Student: The target is a MarR family winged helix-turn-helix transcriptional regulator from Geothrix.

Target sequence: MSSANPAPSPRRRGQPDATPLLGALLRLAHQAMSQELARWLVESGYVDLQPAHSAAIQALWTEPGGARLTTLARKARMTKQSMGALVEHLGRAGYVERVEDPEDRRASLVRLTARGQAYTREVRAFVRRVEADWAKRVGAQRMRDLRETLALLVAEQA

Starting minibinder: METEEERLFVRAAALAYFILTFMAYTDDDDAGDDEFSRAFELGLEAAEEAEEEGRRLWRRYLG

Computed backbone of the complex, before any changes:
């Protein structure tokens, strides 16, 4: 009789038998959240943005009346020329508009359109929804404790 | 030659990594210019890492 029965090999993605170190758990948790956000970005149609475009939109989020191009360039540590190209792209894509500076009609400001505002609002809301969904799975108190603990660890790196 | 699905996946992954990194440093309107600039640089680094990793993962497992 054959004795060549192989032992079952569990299919593995990662190492479920190993005791994960904290760094691996943090990376896996971040990847899980990033995958959910990436899926949502595709479904929402925001994939016409690159990271530098998203940064420019978010810089304008703190400038509700708009900002001069030079202000945006300084915040992002970019040249005026490079920021100008990003803003032109964002304008064509409908995320920003130029308006007259009320303090100096010879100058213009860059301001978020309704779509630019919606992008920032929706992205922030989606990230919070992912956190709320995780809280439903593990318990709200555990999620609050986790958040507080991670915040303490991050603050001590300064 | 990349497929459109691969390109969308890679772009979405890079953008997601940027967003999660950037929001950690600029969540409220209390962030100063130095904190904004730091978060922007870290976010771009994270996006570049995600883009390269996303291409490898796509080709290994999905393409």
């Amino acid at each position: 009789m054959s004795s060549a029965n192989p032992a079952p090999s569990p299919r593995r993605r990662g190492q479920p038998d190993a005791t994960p170190l904290l760094g691996a758990l943090l990376r896996l948790a971040h990847q899980a959240m990033s995958q959910e956000l990436a899926r949502w970005l595709v479904e929402s149609g925001y994939v016409d943005l690159q990271p530098a475009h998203s940064a420019a939109i978010q810089a304008l989020w703190t400038e509700p009346g708009g900002a001069r191009l030079t202000t945006l360039a300084r915040k992002a540590r970019m040249t005026k020329q490079s920021m100008g190209a990003l803003v032109e792209h964002l304008g064509r894509a409908g995320y920003v508009e130029r308006v007259e500076d009320p303090e100096d009609r010879r100058a213009s400001l860059v301001r978020l359109t309704a779509r630019g505002q919606a992008y920032t609002r929706e992205v922030r809301a989606f990230v919070r929804r992912v956190e709320a969904d995780w809280a439903k799975r593990v318990g709200a108190q555990r999620m609050r404790d986790l958040r507080e603990t991670l915040a303490l660890l991050v603050a001590e790196q300064a | 030659m990349e497929t459109e699905e691969e390109r969308l996946f890679v772009r979405a992954a890079a953008l997601a990594y940027f967003i999660l990194t950037f929001m950690a440093y600029t969540d409220d309107d209390d962030a100063g210019d130095d904190e904004f600039s730091r978060a922007f640089e870290l976010g771009l680094e994270a996006a570049e890492e995600a883009e390269e990793e996303g291409r490898r993962l796509w080709r290994r497992y999905l393409g």

Tutor: All structures and binding effects here are predictions from evaluating modelled interfaces, not measurements.

Student: What does the first trial, S37Q in the binder's second helix, do?

Tutor: It is predicted to be neutral. Serine hydrogen-bonds to target R77 and the K75 backbone; the longer glutamine keeps the R77 bond and reaches the R74 backbone instead, apparently an even trade. The starting design remains our reference, the best so far.

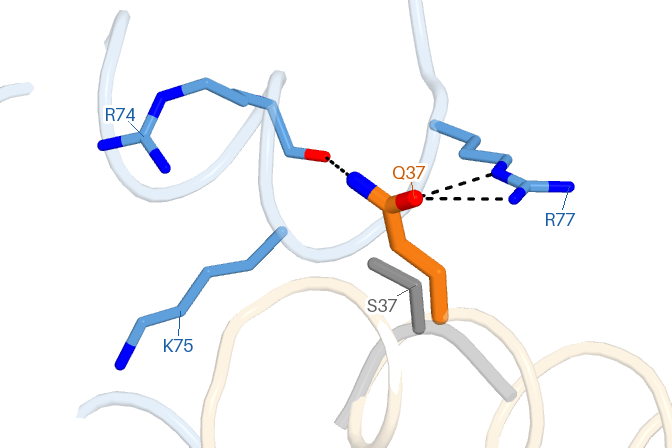
S37Q beside target R74, K75 and R77, with the old side chain gray, the new one orange and target residues blue. The close-ups each come from a single predicted structure, whose polar contacts are dashed; only those that persist from model to model count as bonds in the text.

Student: And Y61I, near that helix's end?

Tutor: It ranks about the same. Tyrosine has no consistent partner, while isoleucine rests against target R39. Binder D34 also loses its salt bridge to target R77, with no net effect apparent.

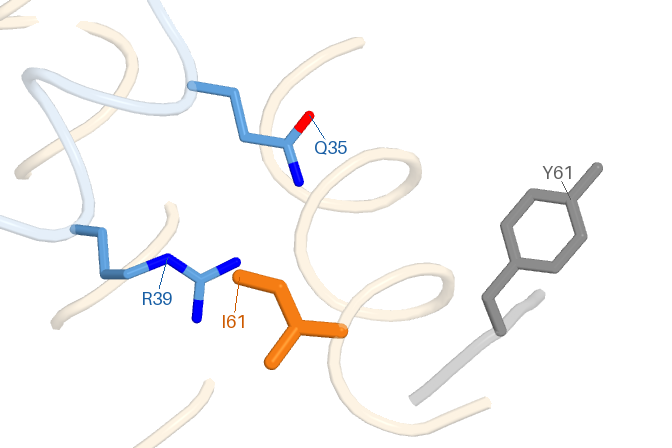
Y61I near target Q35 and R39, with the old binder overlaid on the new pose.

Student: What about Y17T, in the first helix?

Tutor: The mutation is predicted to be tolerated. The ring lies against target H30 and S34, whereas threonine hydrogen-bonds to S34, which may compensate for the lost packing.

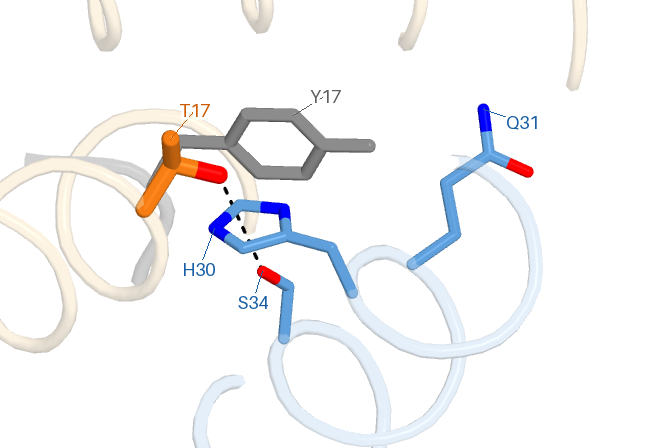
Y17T with target H30, Q31 and S34.

Student: How does I19K, in the same helix, fare?

Tutor: It is a far poorer predicted binder. Isoleucine nestles among target L37, L41 and V123, and with lysine the model cannot place the binder reliably. Burying a charge in that hydrophobic patch is probably too costly.

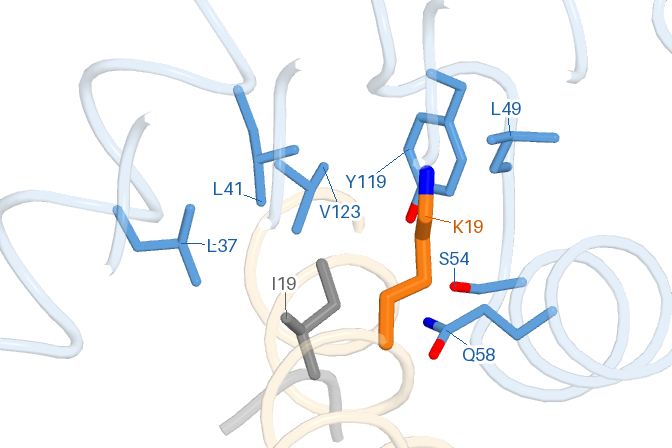
I19K overlaid on the reference pose, near target L37, L41 and V123.

Student: And A16S, a turn earlier?

Tutor: The ranking hardly moves. Alanine sits against target S34, L37 and A38. Serine seems small enough to keep that fit, and adds hydrogen bonds to S34, though binder D34 and S37 lose their polar links to target R77.

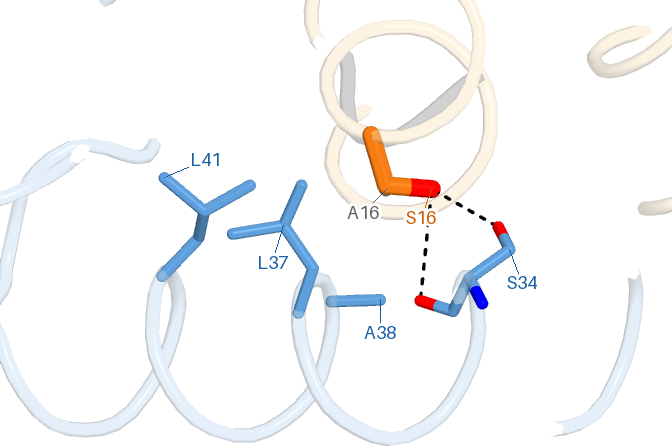
A16S among target S34, L37, A38 and L41.

Student: What happens with E41S, in the second helix?

Tutor: It is predicted to be neutral. Glutamate forms a salt bridge with target R77, while serine makes no lasting contact. That bridge looks dispensable, perhaps because binder D34 pairs with the same arginine.

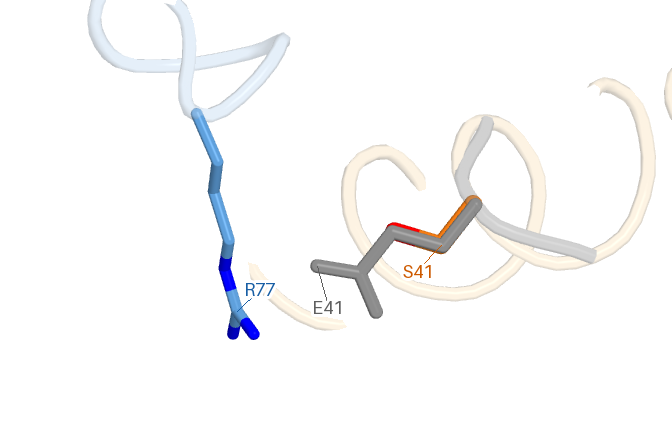
E41S beside target R77.

Student: And D34Y, near the start of that helix?

Tutor: That is predicted to be severely damaging. Tyrosine removes the charge that pairs with target R77, and no dependable binding arrangement emerges. Yet several neutral variants also lose this bridge, so its loss alone doesn't explain the drop.

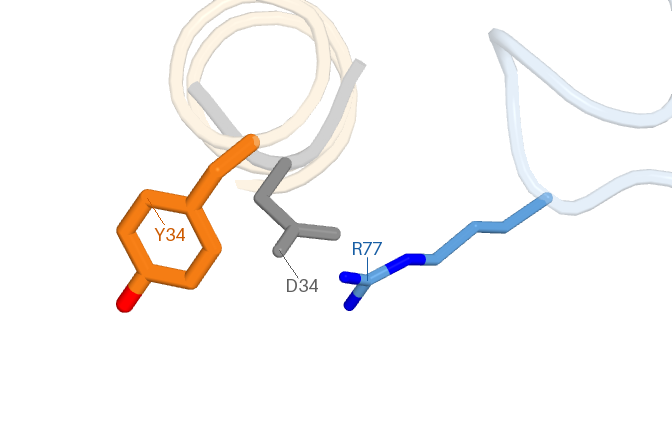
D34Y overlaid on the reference pose, beside target R77.

Student: What does L15V do in the first helix?

Tutor: It ranks level with the reference. Leucine touches target L41 and L49; the shorter valine keeps L41 and meets Q50 and P51. Nearby, binder A14 gains contact with target P51 as F18 loses it, suggesting that packing is merely redistributed.

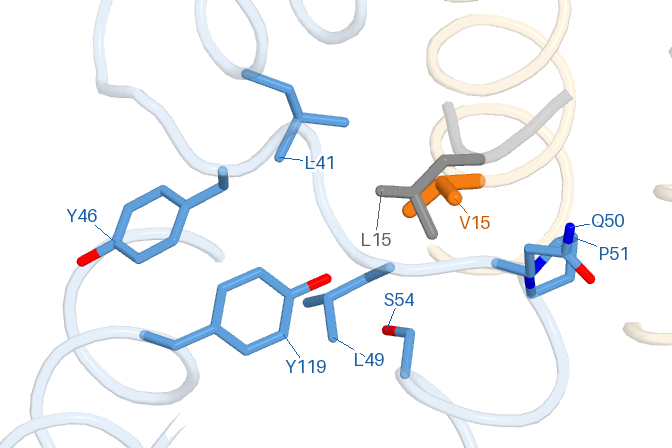
L15V with target L41, L49, Q50 and P51.

Student: Next door, what about A16Q?

Tutor: This variant is less likely to bind, by the model. Its placement is uncertain, so I can only infer that glutamine is too long for alanine's space against target S34, L37 and A38.

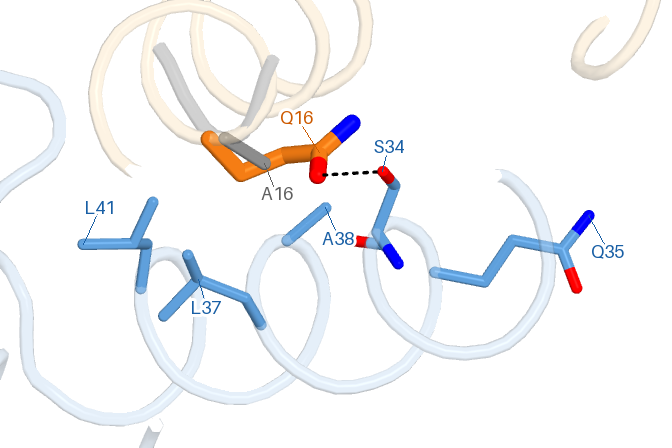
A16Q near target S34, L37 and A38.

Student: And A13Y, also in the first helix?

Tutor: It is a far better predicted binder and becomes the reference. Alanine only grazes target A38, while tyrosine spreads over S34, Q35 and A38, plausibly covering unused helix surface. Binder L57 also gains contact with target Q31, although D34 and S37 lose their polar links to target R77.

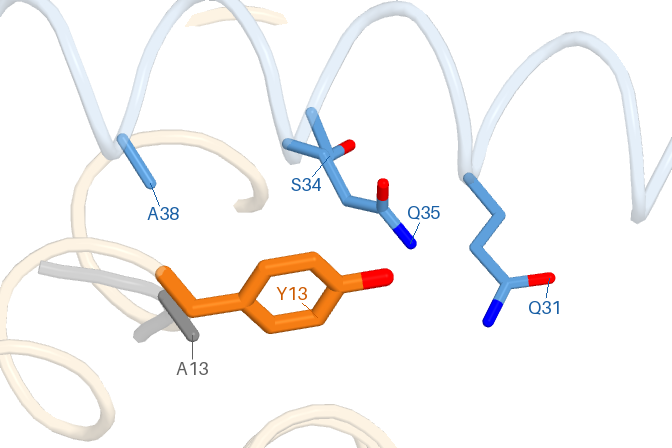
A13Y with target Q31, S34, Q35 and A38.

Student: With Y13 carried forward, how does A14T compare?

Tutor: It is predicted to be tolerated, without advantage. Alanine and threonine both just brush target P51, so the added bulk seems to go unused. Binder L8 picks up target V42, but the reference stands.

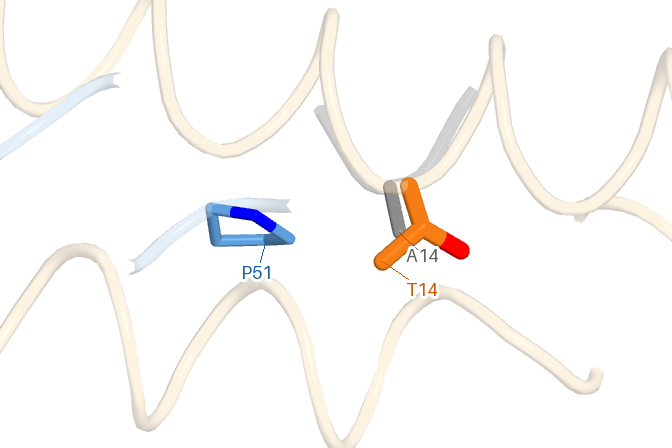
A14T beside target P51.

Student: What about Y13F?

Tutor: It ranks far worse. Phenylalanine keeps target S34 but trades Q35 and A38 for L37 and L41, while binder A16 loses target S34 and A38. Without its hydroxyl, the ring may settle toward the hydrophobic patch and displace its neighbour. No hydrogen bond from that hydroxyl is evident, so the reason is tentative.

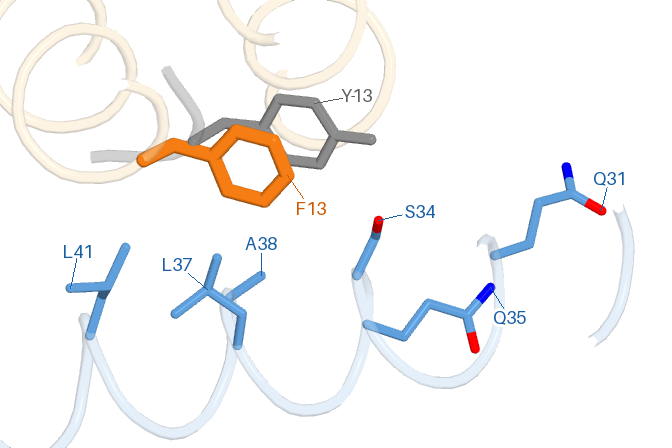
Y13F among target S34, Q35, L37, A38 and L41.

Student: And Y17N, a turn along?

Tutor: It is predicted to be beneficial, making this the new reference. Asparagine only skims target H30 and S34, where the ring lay against them, so the contacts don't explain the gain. Less bulk may suit the neighbouring binder Y13, which was absent when threonine proved neutral here.

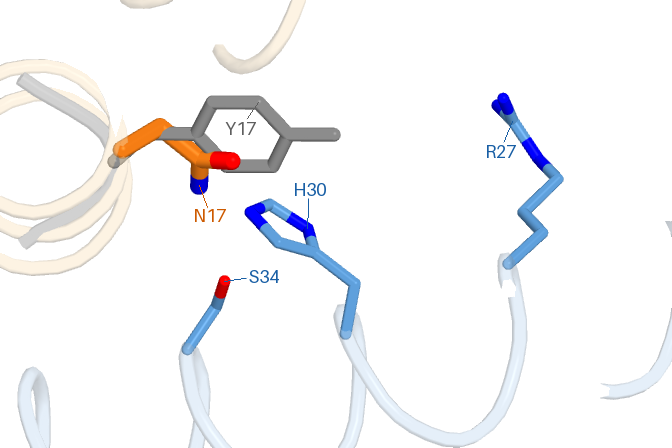
Y17N with target R27, H30 and S34.

Student: How does F40V, in the second helix, fare?

Tutor: It ranks better and joins Y13 and N17 in the reference. Phenylalanine spans target A52, A55 and A76, while valine touches only A55. However, binder L44 now reaches target A52, and binder A47 regains target P51. The smaller side chain may let this helix seat more comfortably.

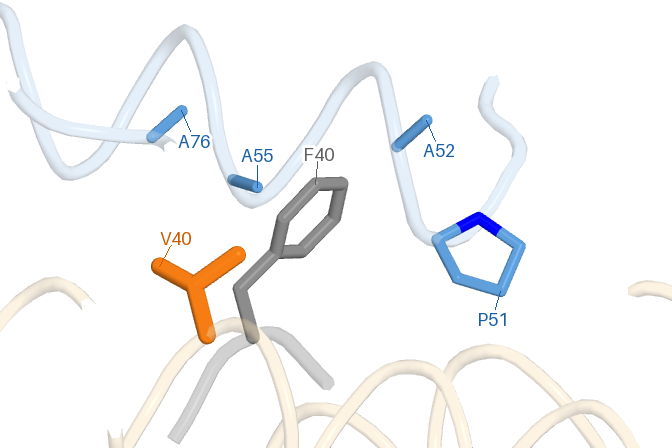
F40V with target P51, A52, A55 and A76.

Student: Back in the first helix, what does F18M do?

Tutor: The prediction is neutral, so F18 stays. Its ring covers target P51, S54 and A55, and methionine retains P51 and A55. A flexible hydrophobic chain apparently serves about as well.

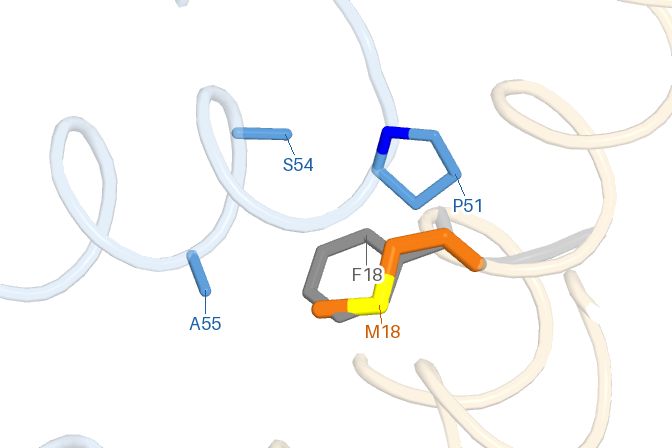
F18M against target P51, S54 and A55.

Student: And A16L?

Tutor: It is predicted to be strongly deleterious. Leucine keeps target L37 but exchanges S34 and A38 for L41. Binder Y13, I19 and L20 lose target Q35, L37 and M33, respectively. With serine tolerated and glutamine damaging, size looks like the constraint: a large side chain probably wedges the helices apart.

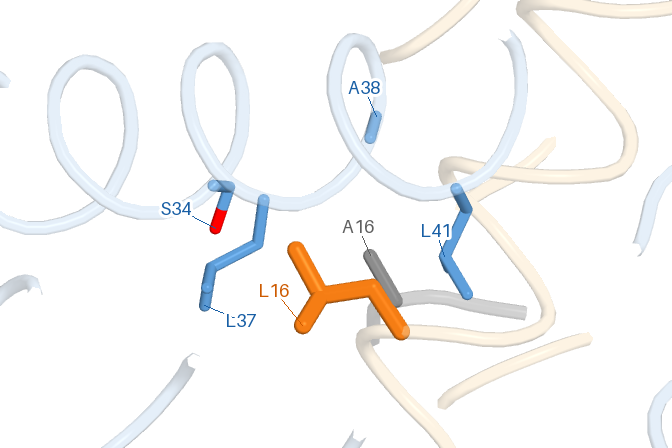
A16L among target S34, L37, A38 and L41.

Student: What about A14S?

Tutor: It ranks about the same and isn't kept. Like alanine and threonine, serine makes only glancing contact with target P51, consistent with a position at the interface's edge.

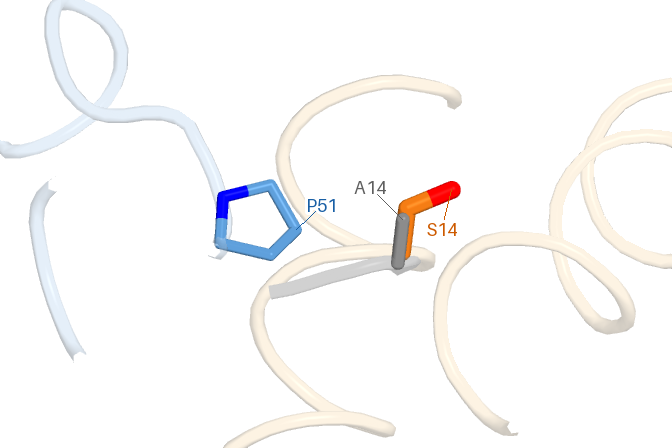
A14S beside target P51.

Student: And D28P, in the loop between the binder's helices?

Tutor: Proline is predicted to be tolerated. Aspartate has no persistent partner, whereas proline leans on target R124. The loop seems to accept the rigid ring, but the reference is unchanged.

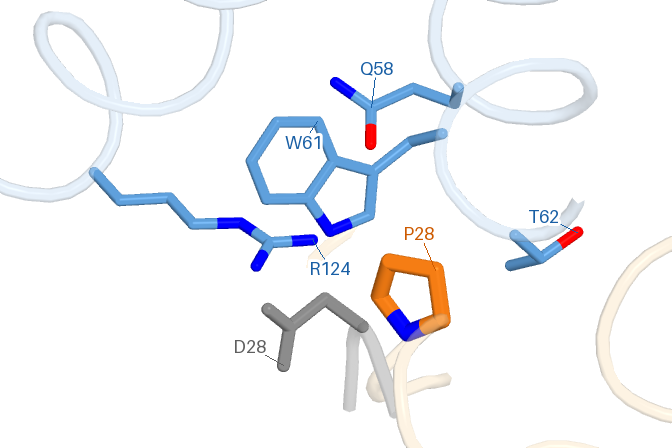
D28P near target Q58, W61, T62 and R124.

Student: Which design is best overall?

Tutor: The one carrying A13Y, Y17N and F40V. It is a far better predicted binder than the start, with a confidently modelled interface.

Its sequence: METEEERLFVRAYALANFILTFMAYTDDDDAGDDEFSRAVELGLEAAEEAEEEGRRLWRRYLG

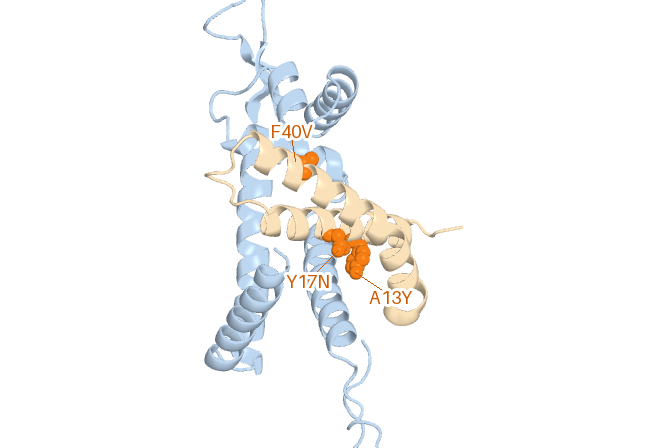
The final complex, with the target pale blue, the binder pale orange and side chains differing from the start as orange spheres.

Student: So what does this target want from a binder?

Tutor: The predictions favor a hydrophobic face on the first helix, with binder L15, I19, L20 and M23 covering target M33, L37, L41, L49, V123 and V127. Along the target helix from S34 to A38, they favor tyrosine at binder position 13 and a tiny residue at 16, accompanied by asparagine at 17. Positions 15 and 18 accept the other hydrophobic residues tried, and 14 accepts small polar ones.

On the second helix, they favor compact valine at 40 against target A55, with binder L44 and A47 over target P51. Binder D33, D34 and E41 offer negative charges to target R74 and R77, though E41 appears expendable. The changes to avoid, by the model, are a buried charge at 19, bulk at 16, phenylalanine at 13 and tyrosine at 34.